# Nanobody substitutions against an HPF/RaiA family protein

The target is an HPF/RaiA family ribosome-associated protein from Planctomycetota.

Target sequence: MRIQVFARNVTLAPSLAEFIERRLQFALGRFSSRVNEVMVRLDDLNGPRGGVDQQCRIDASVLPSAHKTAAGKGASIHAAVCQAADRIARAVRKDLTRRRTCRVRAGRRAGM

Starting nanobody, numbered sequentially like the target: EVQLVESGGGLVQAGGSLRLSCVASGITINNNFMAWYRQPPGNERDWVATIHGNMKASADSVKGRFTVSRDNAKNTLYLQMNSLEPEDTATYYCWDNVQNIWGQGTLVTVSS

A model of the two together, with the target as the first chain:
Amino acid sequence: MRIQVFARNVTLAPSLAEFIERRLQFALGRFSSRVNEVMVRLDDLNGPRGGVDQQCRIDASVLPSAHKTAAGKGASIHAAVCQAADRIARAVRKDLTRRRTCRVRAGRRAGM
Amino acid sequence: EVQLVESGGGLVQAGGSLRLSCVASGITINNNFMAWYRQPPGNERDWVATIHGNMKASADSVKGRFTVSRDNAKNTLYLQMNSLEPEDTATYYCWDNVQNIWGQGTLVTVSS
């Protein structure tokens, strides 16, 4: 699984890079035969007086041709990454479950 | 002695391409967190791109134009720079996180 990160107003420190890699491996590693590329977009939406100002967007390329997108926000970039990773894992799992169900129905019909 | 040596800089016209190399000696860089930084004339060093395991990251300002890569057999880090703009004019530095060392830099000048 290849990971591509783009960062705006965020420098990718070593600890953050390790965190992203580990978190995405946890979230998507079991789908590695179908998810070969993941794009992560980090953005500091900087509000000096509070609120949720860190954002993470994740796009997962699901073979053969689907793309799944999820986003997370938080007061820290780590929180934004965690939320986005949880959401993309659910989106990918749901997509692959739906495809398997459709394939089983098609195969059953052909066997008749 | 541990060293990083950058090369491949030079004068290039806007829209052109360059490939920078960073050869490491005295260490093996296989899985190291390594990065490219650049220092425009009269300015501070800015983060450009990072490689770490299966992750590649870049600043949003060079998205789609610059690609970091590593050849473990040659113990060399690369930066492929395409669609160069005058704003990319800078001294480019290679950095290794594990040893916390910098190369001497290679100058890139982009003329309009």

Every structure and binding verdict here comes from computation, not experiment.

## Round 1: T50M/S58A/N97Y

Problem: How does the starting nanobody respond to T50M/S58A/N97Y?

Solution: It is predicted to bind far worse, with no reliable placement on the target. Originally, its Thr50 rests against target Leu12, Asn97 meets Pro14, and Ser58 forms backbone hydrogen bonds with Val5 and Ala7. Larger side chains at 50 and 97 might crowd the interface, but no single cause can be identified.

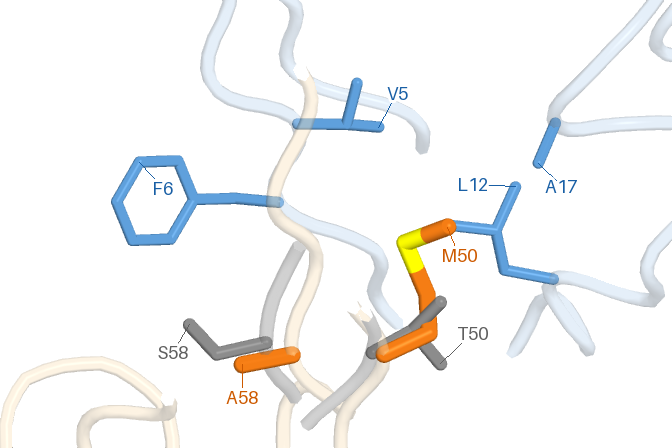
S58A and T50M near target Val5, Phe6 and Leu12, with old side chains gray, new ones orange and target residues blue. Only one of the repeated predictions is pictured each time, with dashes for its possible hydrogen bonds; some don't hold up in repeat predictions, and the text doesn't count them.

## Round 2: H52D/K56R/S58R

Problem: What does H52D/K56R/S58R do in CDR2?

Solution: The modelled interface deteriorates sharply, leaving the pose uncertain. Binder His52 originally hydrogen-bonds to target Glu21, which an aspartate could repel. The arginines replace residues whose backbones pair with the target's strand, and their effect is unclear.

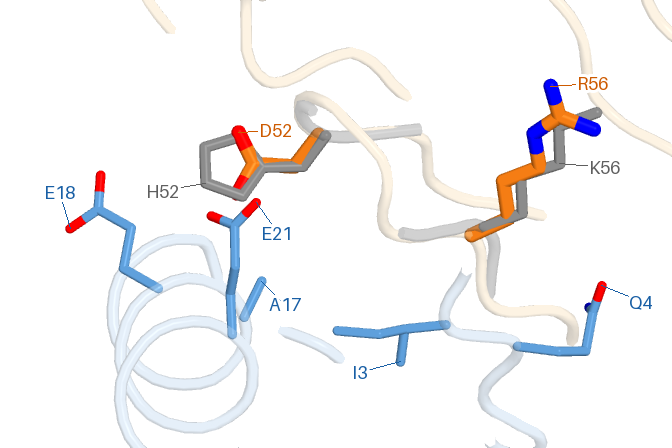
H52D and K56R, laid onto the parent's pose, near target Ile3, Gln4 and Glu21.

## Round 3: F33M/K56Y

Problem: Does F33M/K56Y change the prediction?

Solution: The variant scores about level with the parent sequence, which stays. Binder Met33 keeps target Pro14 and Ala17 but trades Ala13 for Glu18. Tyr56 preserves the backbone bonds to Ile3 and Val5 and reaches Arg2. Elsewhere, binder His52 settles against Glu21 while Thr50 and Ala57 leave Leu12, so gains and losses may cancel.

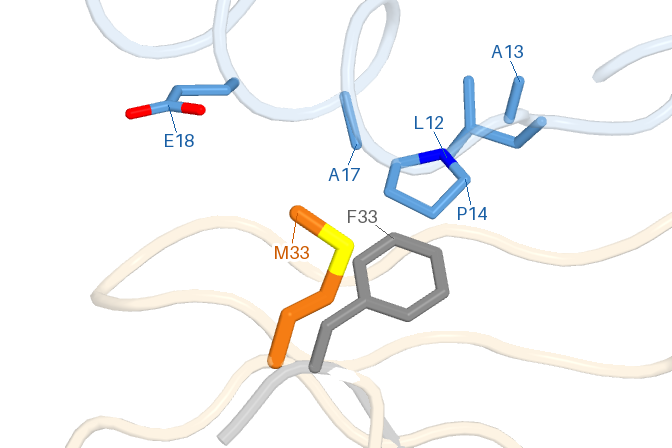
F33M beside target Ala13, Pro14, Ala17 and Glu18.

## Round 4: T50P/A57G/N97H

Problem: What follows from T50P/A57G/N97H?

Solution: This is a much poorer predicted binder, without a dependable pose. The parent's Thr50 and Ala57 both contact target Leu12, and Asn97 contacts Pro14. Proline lacks a backbone hydrogen-bond donor and could distort the binder's strand, though this round cannot separate the substitutions.

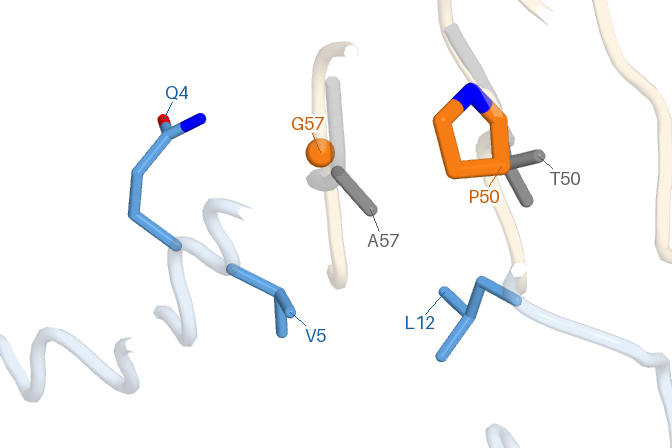
A57G and T50P, laid onto the parent's pose, near target Val5 and Leu12.

## Round 5: H52Y

Problem: How does H52Y fare alone?

Solution: It is predicted to bind better and becomes the parent sequence. Binder Tyr52 gives up histidine's hydrogen bond to target Glu21, keeps Ala17 and adds contact with Glu18. Covering the helix with a larger ring apparently outweighs the lost bond.

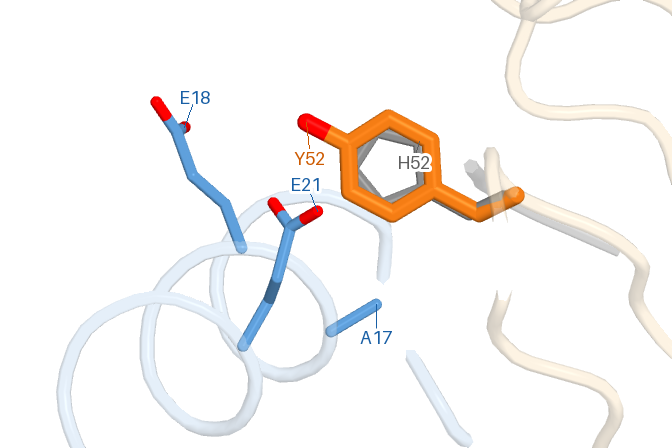
H52Y beside target Ala17, Glu18 and Glu21.

## Round 6: N32L/A57G/N97H

Problem: What is the effect of N32L/A57G/N97H?

Solution: The modelled interface holds roughly steady, and the parent sequence is retained. Binder position 32 makes no lasting contact before or after. Without alanine's methyl group, Gly57 only grazes target Val5 and Leu12, while His97 takes over the Pro14 contact. That A57G and N97H are tolerated here casts suspicion on proline in round 4.

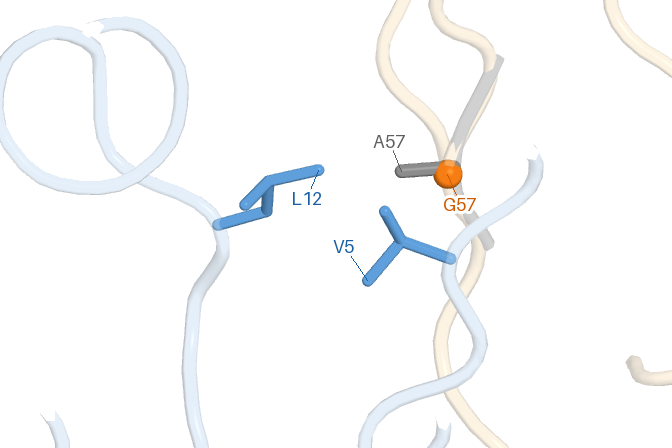
A57G near target Val5 and Leu12.

## Round 7: A57G/S58Y/N97H

Problem: Where does A57G/S58Y/N97H stand?

Solution: It scores above the parent sequence, and all three substitutions carry forward. Binder Gly57 and His97 behave as in round 6. Tyr58 keeps serine's backbone bonds to target Val5 and Ala7 and adds aromatic contact with Phe6. Comparing the two rounds suggests that tyrosine supplies the gain, although it is never tested alone.

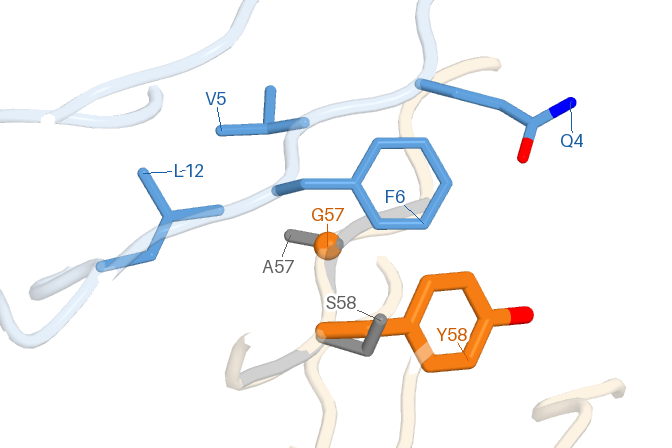
S58Y and A57G beside target Val5, Phe6 and Leu12.

## Round 8: M55L

Problem: Does M55L make a difference?

Solution: It is predicted to bind about equally well, so methionine stays. Binder Leu55 likewise nestles between the target's strand (Ile3, Val5) and helix (Ala17, Ile20, Glu21). This mostly nonpolar site seems to accept either hydrophobic side chain.

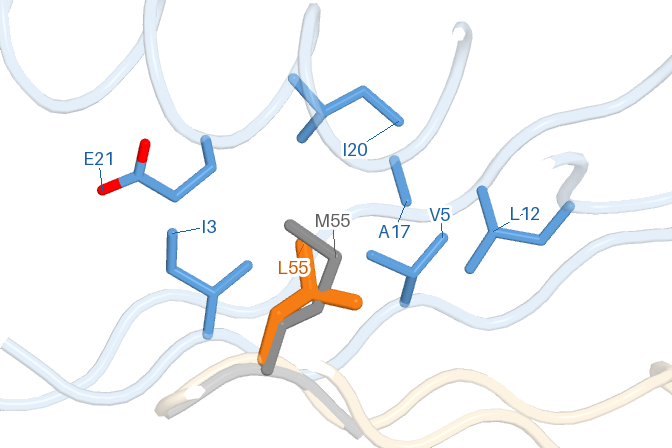
M55L among target Ile3, Val5, Ala17, Ile20 and Glu21.

## Round 9: F33Y/G53R

Problem: What happens with F33Y/G53R?

Solution: The modelled interface improves, giving a new parent sequence. Binder Tyr33 retains phenylalanine's contacts with target Ala13, Pro14 and Ala17, and adds a hydrogen bond to the Leu12 backbone. Arg53 forms a salt bridge with Glu21, where glycine had no stable contact. Either or both could explain the gain.

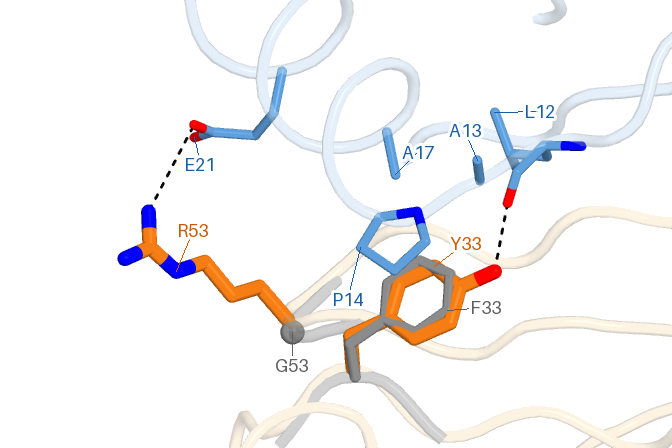
F33Y and G53R with target Leu12, Ala13, Pro14, Ala17 and Glu21.

## Round 10: G57Q/Y58R

Problem: How does G57Q/Y58R compare?

Solution: It scores far below the parent sequence and cannot be placed reliably. Glutamine may not fit where binder Gly57 skims target Val5 and Leu12, and Arg58 removes the ring beside Phe6. Arg58 also features in round 2, but is never isolated.

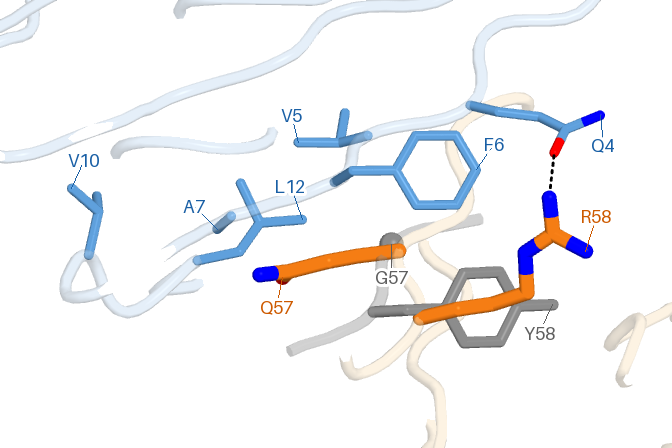
Y58R and G57Q near target Val5, Phe6, Ala7 and Leu12.

## Round 11: Y33K/Y52S

Problem: What does Y33K/Y52S bring?

Solution: The result is a much poorer predicted binder. Its Lys33 still meets target Pro14 and Ala17 but loses Ala13 and the hydrogen bond to Leu12. Ser52 hydrogen-bonds to Glu21 instead of covering Ala17 and Glu18. The binder's Arg53 salt bridge and Thr50 contact with Leu12 also disappear, and the new bond apparently cannot compensate.

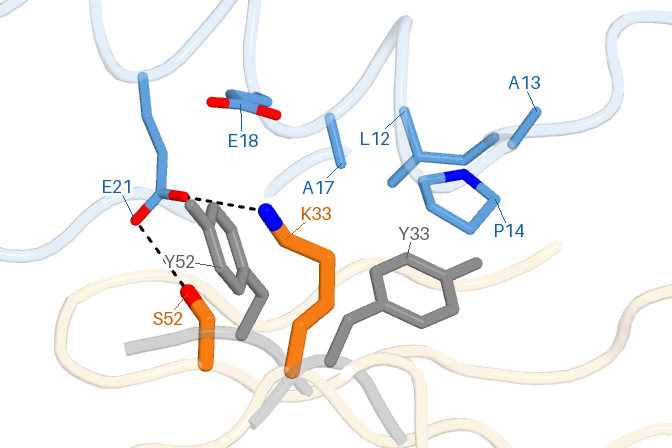
Y33K and Y52S near target Leu12, Pro14, Ala17, Glu18 and Glu21.

## Round 12: H97S

Problem: How does CDR3 take H97S?

Solution: The variant scores on a par with the parent sequence and is not adopted. Binder Ser97 touches target Pro14 as histidine does, suggesting that this contact needs no ring.

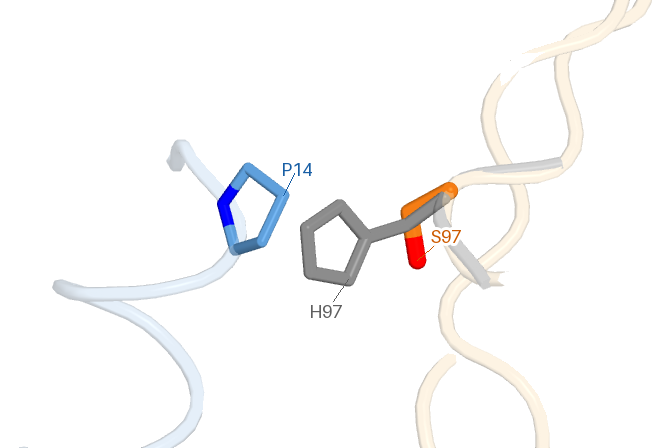
H97S beside target Pro14.

## Round 13: N54I/G57W

Problem: What comes of N54I/G57W?

Solution: The modelled interface deteriorates severely, and no trustworthy pose emerges. In the parent, Asn54 makes a backbone bond with target Ile3. Branched isoleucine could strain the loop there, or tryptophan could overfill the space between binder position 57 and target Val5 and Leu12.

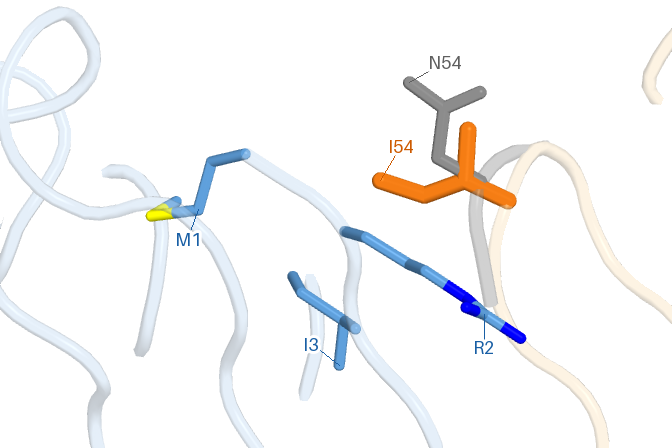
N54I near target Met1, Arg2 and Ile3.

## Round 14: A59V/H97T

Problem: Does A59V/H97T shift the outcome?

Solution: Predicted binding is essentially unchanged, so the parent sequence stands. Binder Val59, like alanine, only brushes target Ala7, and Thr97 has less contact with Pro14 than histidine does. Both positions look peripheral.

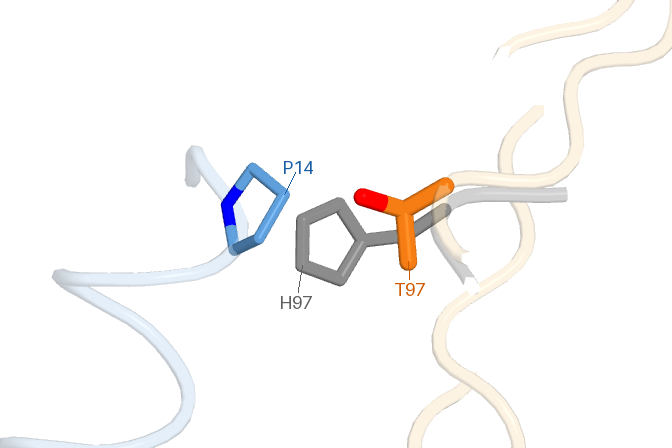
H97T near target Pro14.

## Round 15: M55L/K56T

Problem: How does M55L/K56T perform?

Solution: It is a comparable predicted binder and is not carried forward. Its Leu55 keeps methionine's contacts, and Thr56 keeps the backbone bonds to target Ile3 and Val5, which need no particular side chain. Binder Tyr52 gains Glu21 and Tyr58 gains Gln4, while Thr50 loses Leu12.

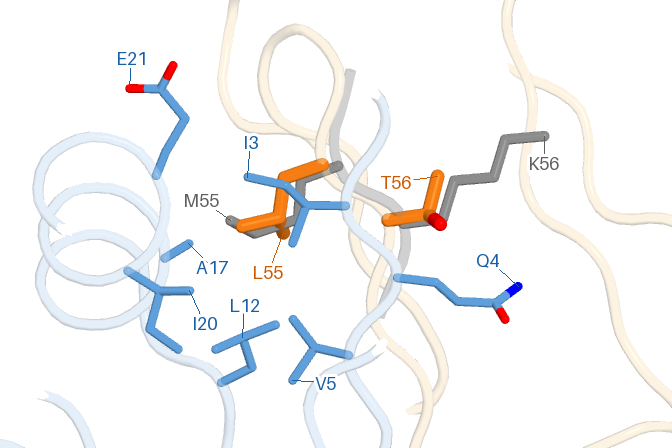
M55L and K56T near target Ile3, Gln4, Val5, Ala17 and Ile20.

## Round 16: N54S/G57R/H97V

Problem: What does N54S/G57R/H97V yield?

Solution: It is predicted to bind far worse, with an unresolved pose. The replaced binder residues face target Ile3 (Asn54), Val5 and Leu12 (Gly57), and Pro14 (His97). A long, charged Arg57 beside nonpolar residues is a plausible cause, but losing Asn54, as in round 13, may also matter.

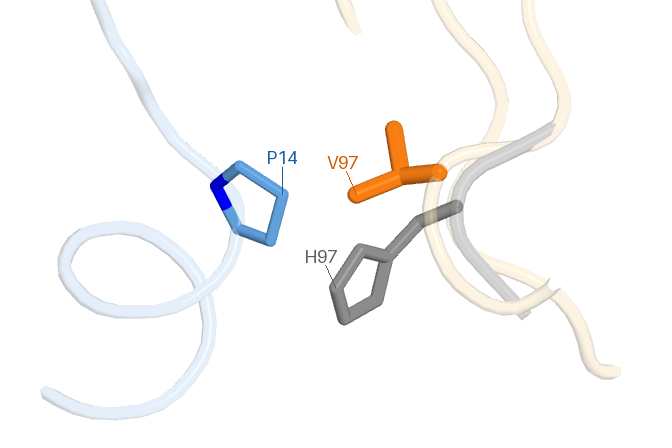
H97V, laid onto the parent's pose, near target Pro14.

## The final design

The best design is the round 9 sequence, carrying F33Y/H52Y/G53R/A57G/S58Y/N97H. It is predicted to bind far better than the starting nanobody, with a confidently modelled interface.

Final sequence: EVQLVESGGGLVQAGGSLRLSCVASGITINNNYMAWYRQPPGNERDWVATIYRNMKGYADSVKGRFTVSRDNAKNTLYLQMNSLEPEDTATYYCWDHVQNIWGQGTLVTVSS

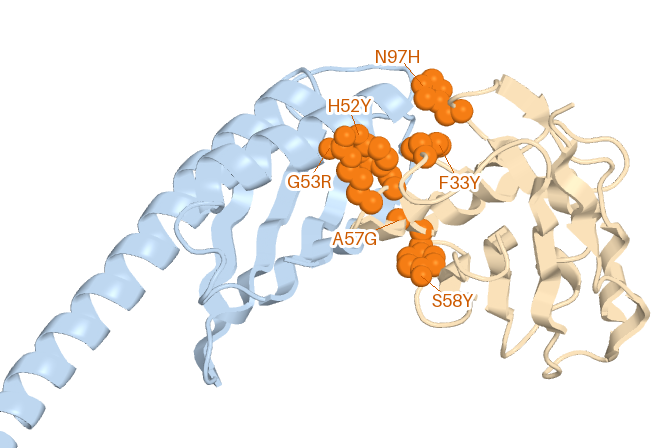
The final complex, with the target pale blue, the binder pale orange and side chains that differ from the start as orange spheres.

## What this target wants from a binder

The predictions favor backbone pairing with the target's strand: binder Asn54, Lys56, Tyr58 and Asp60 bond along Ile3, Val5 and Ala7. They also favor an aromatic residue at binder position 58 beside Phe6, and methionine or leucine at 55 between strand and helix.

Along the helix, the preferred combination is binder Tyr33 over Pro14 and bonded to the Leu12 backbone, Tyr52 over Ala17 and Glu18, and a positive Arg53 opposite Glu21. Binder Trp47 and Trp95, never varied, cover Leu12 and Pro14 respectively. Positions 56 and 97 accept several side chains.

The models argue for keeping binder position 57 small, retaining Thr50 and Asn54, and avoiding Asp52, Arg58 and the joint loss of the rings at 33 and 52. Each warning comes from combined substitutions, so individual blame remains uncertain.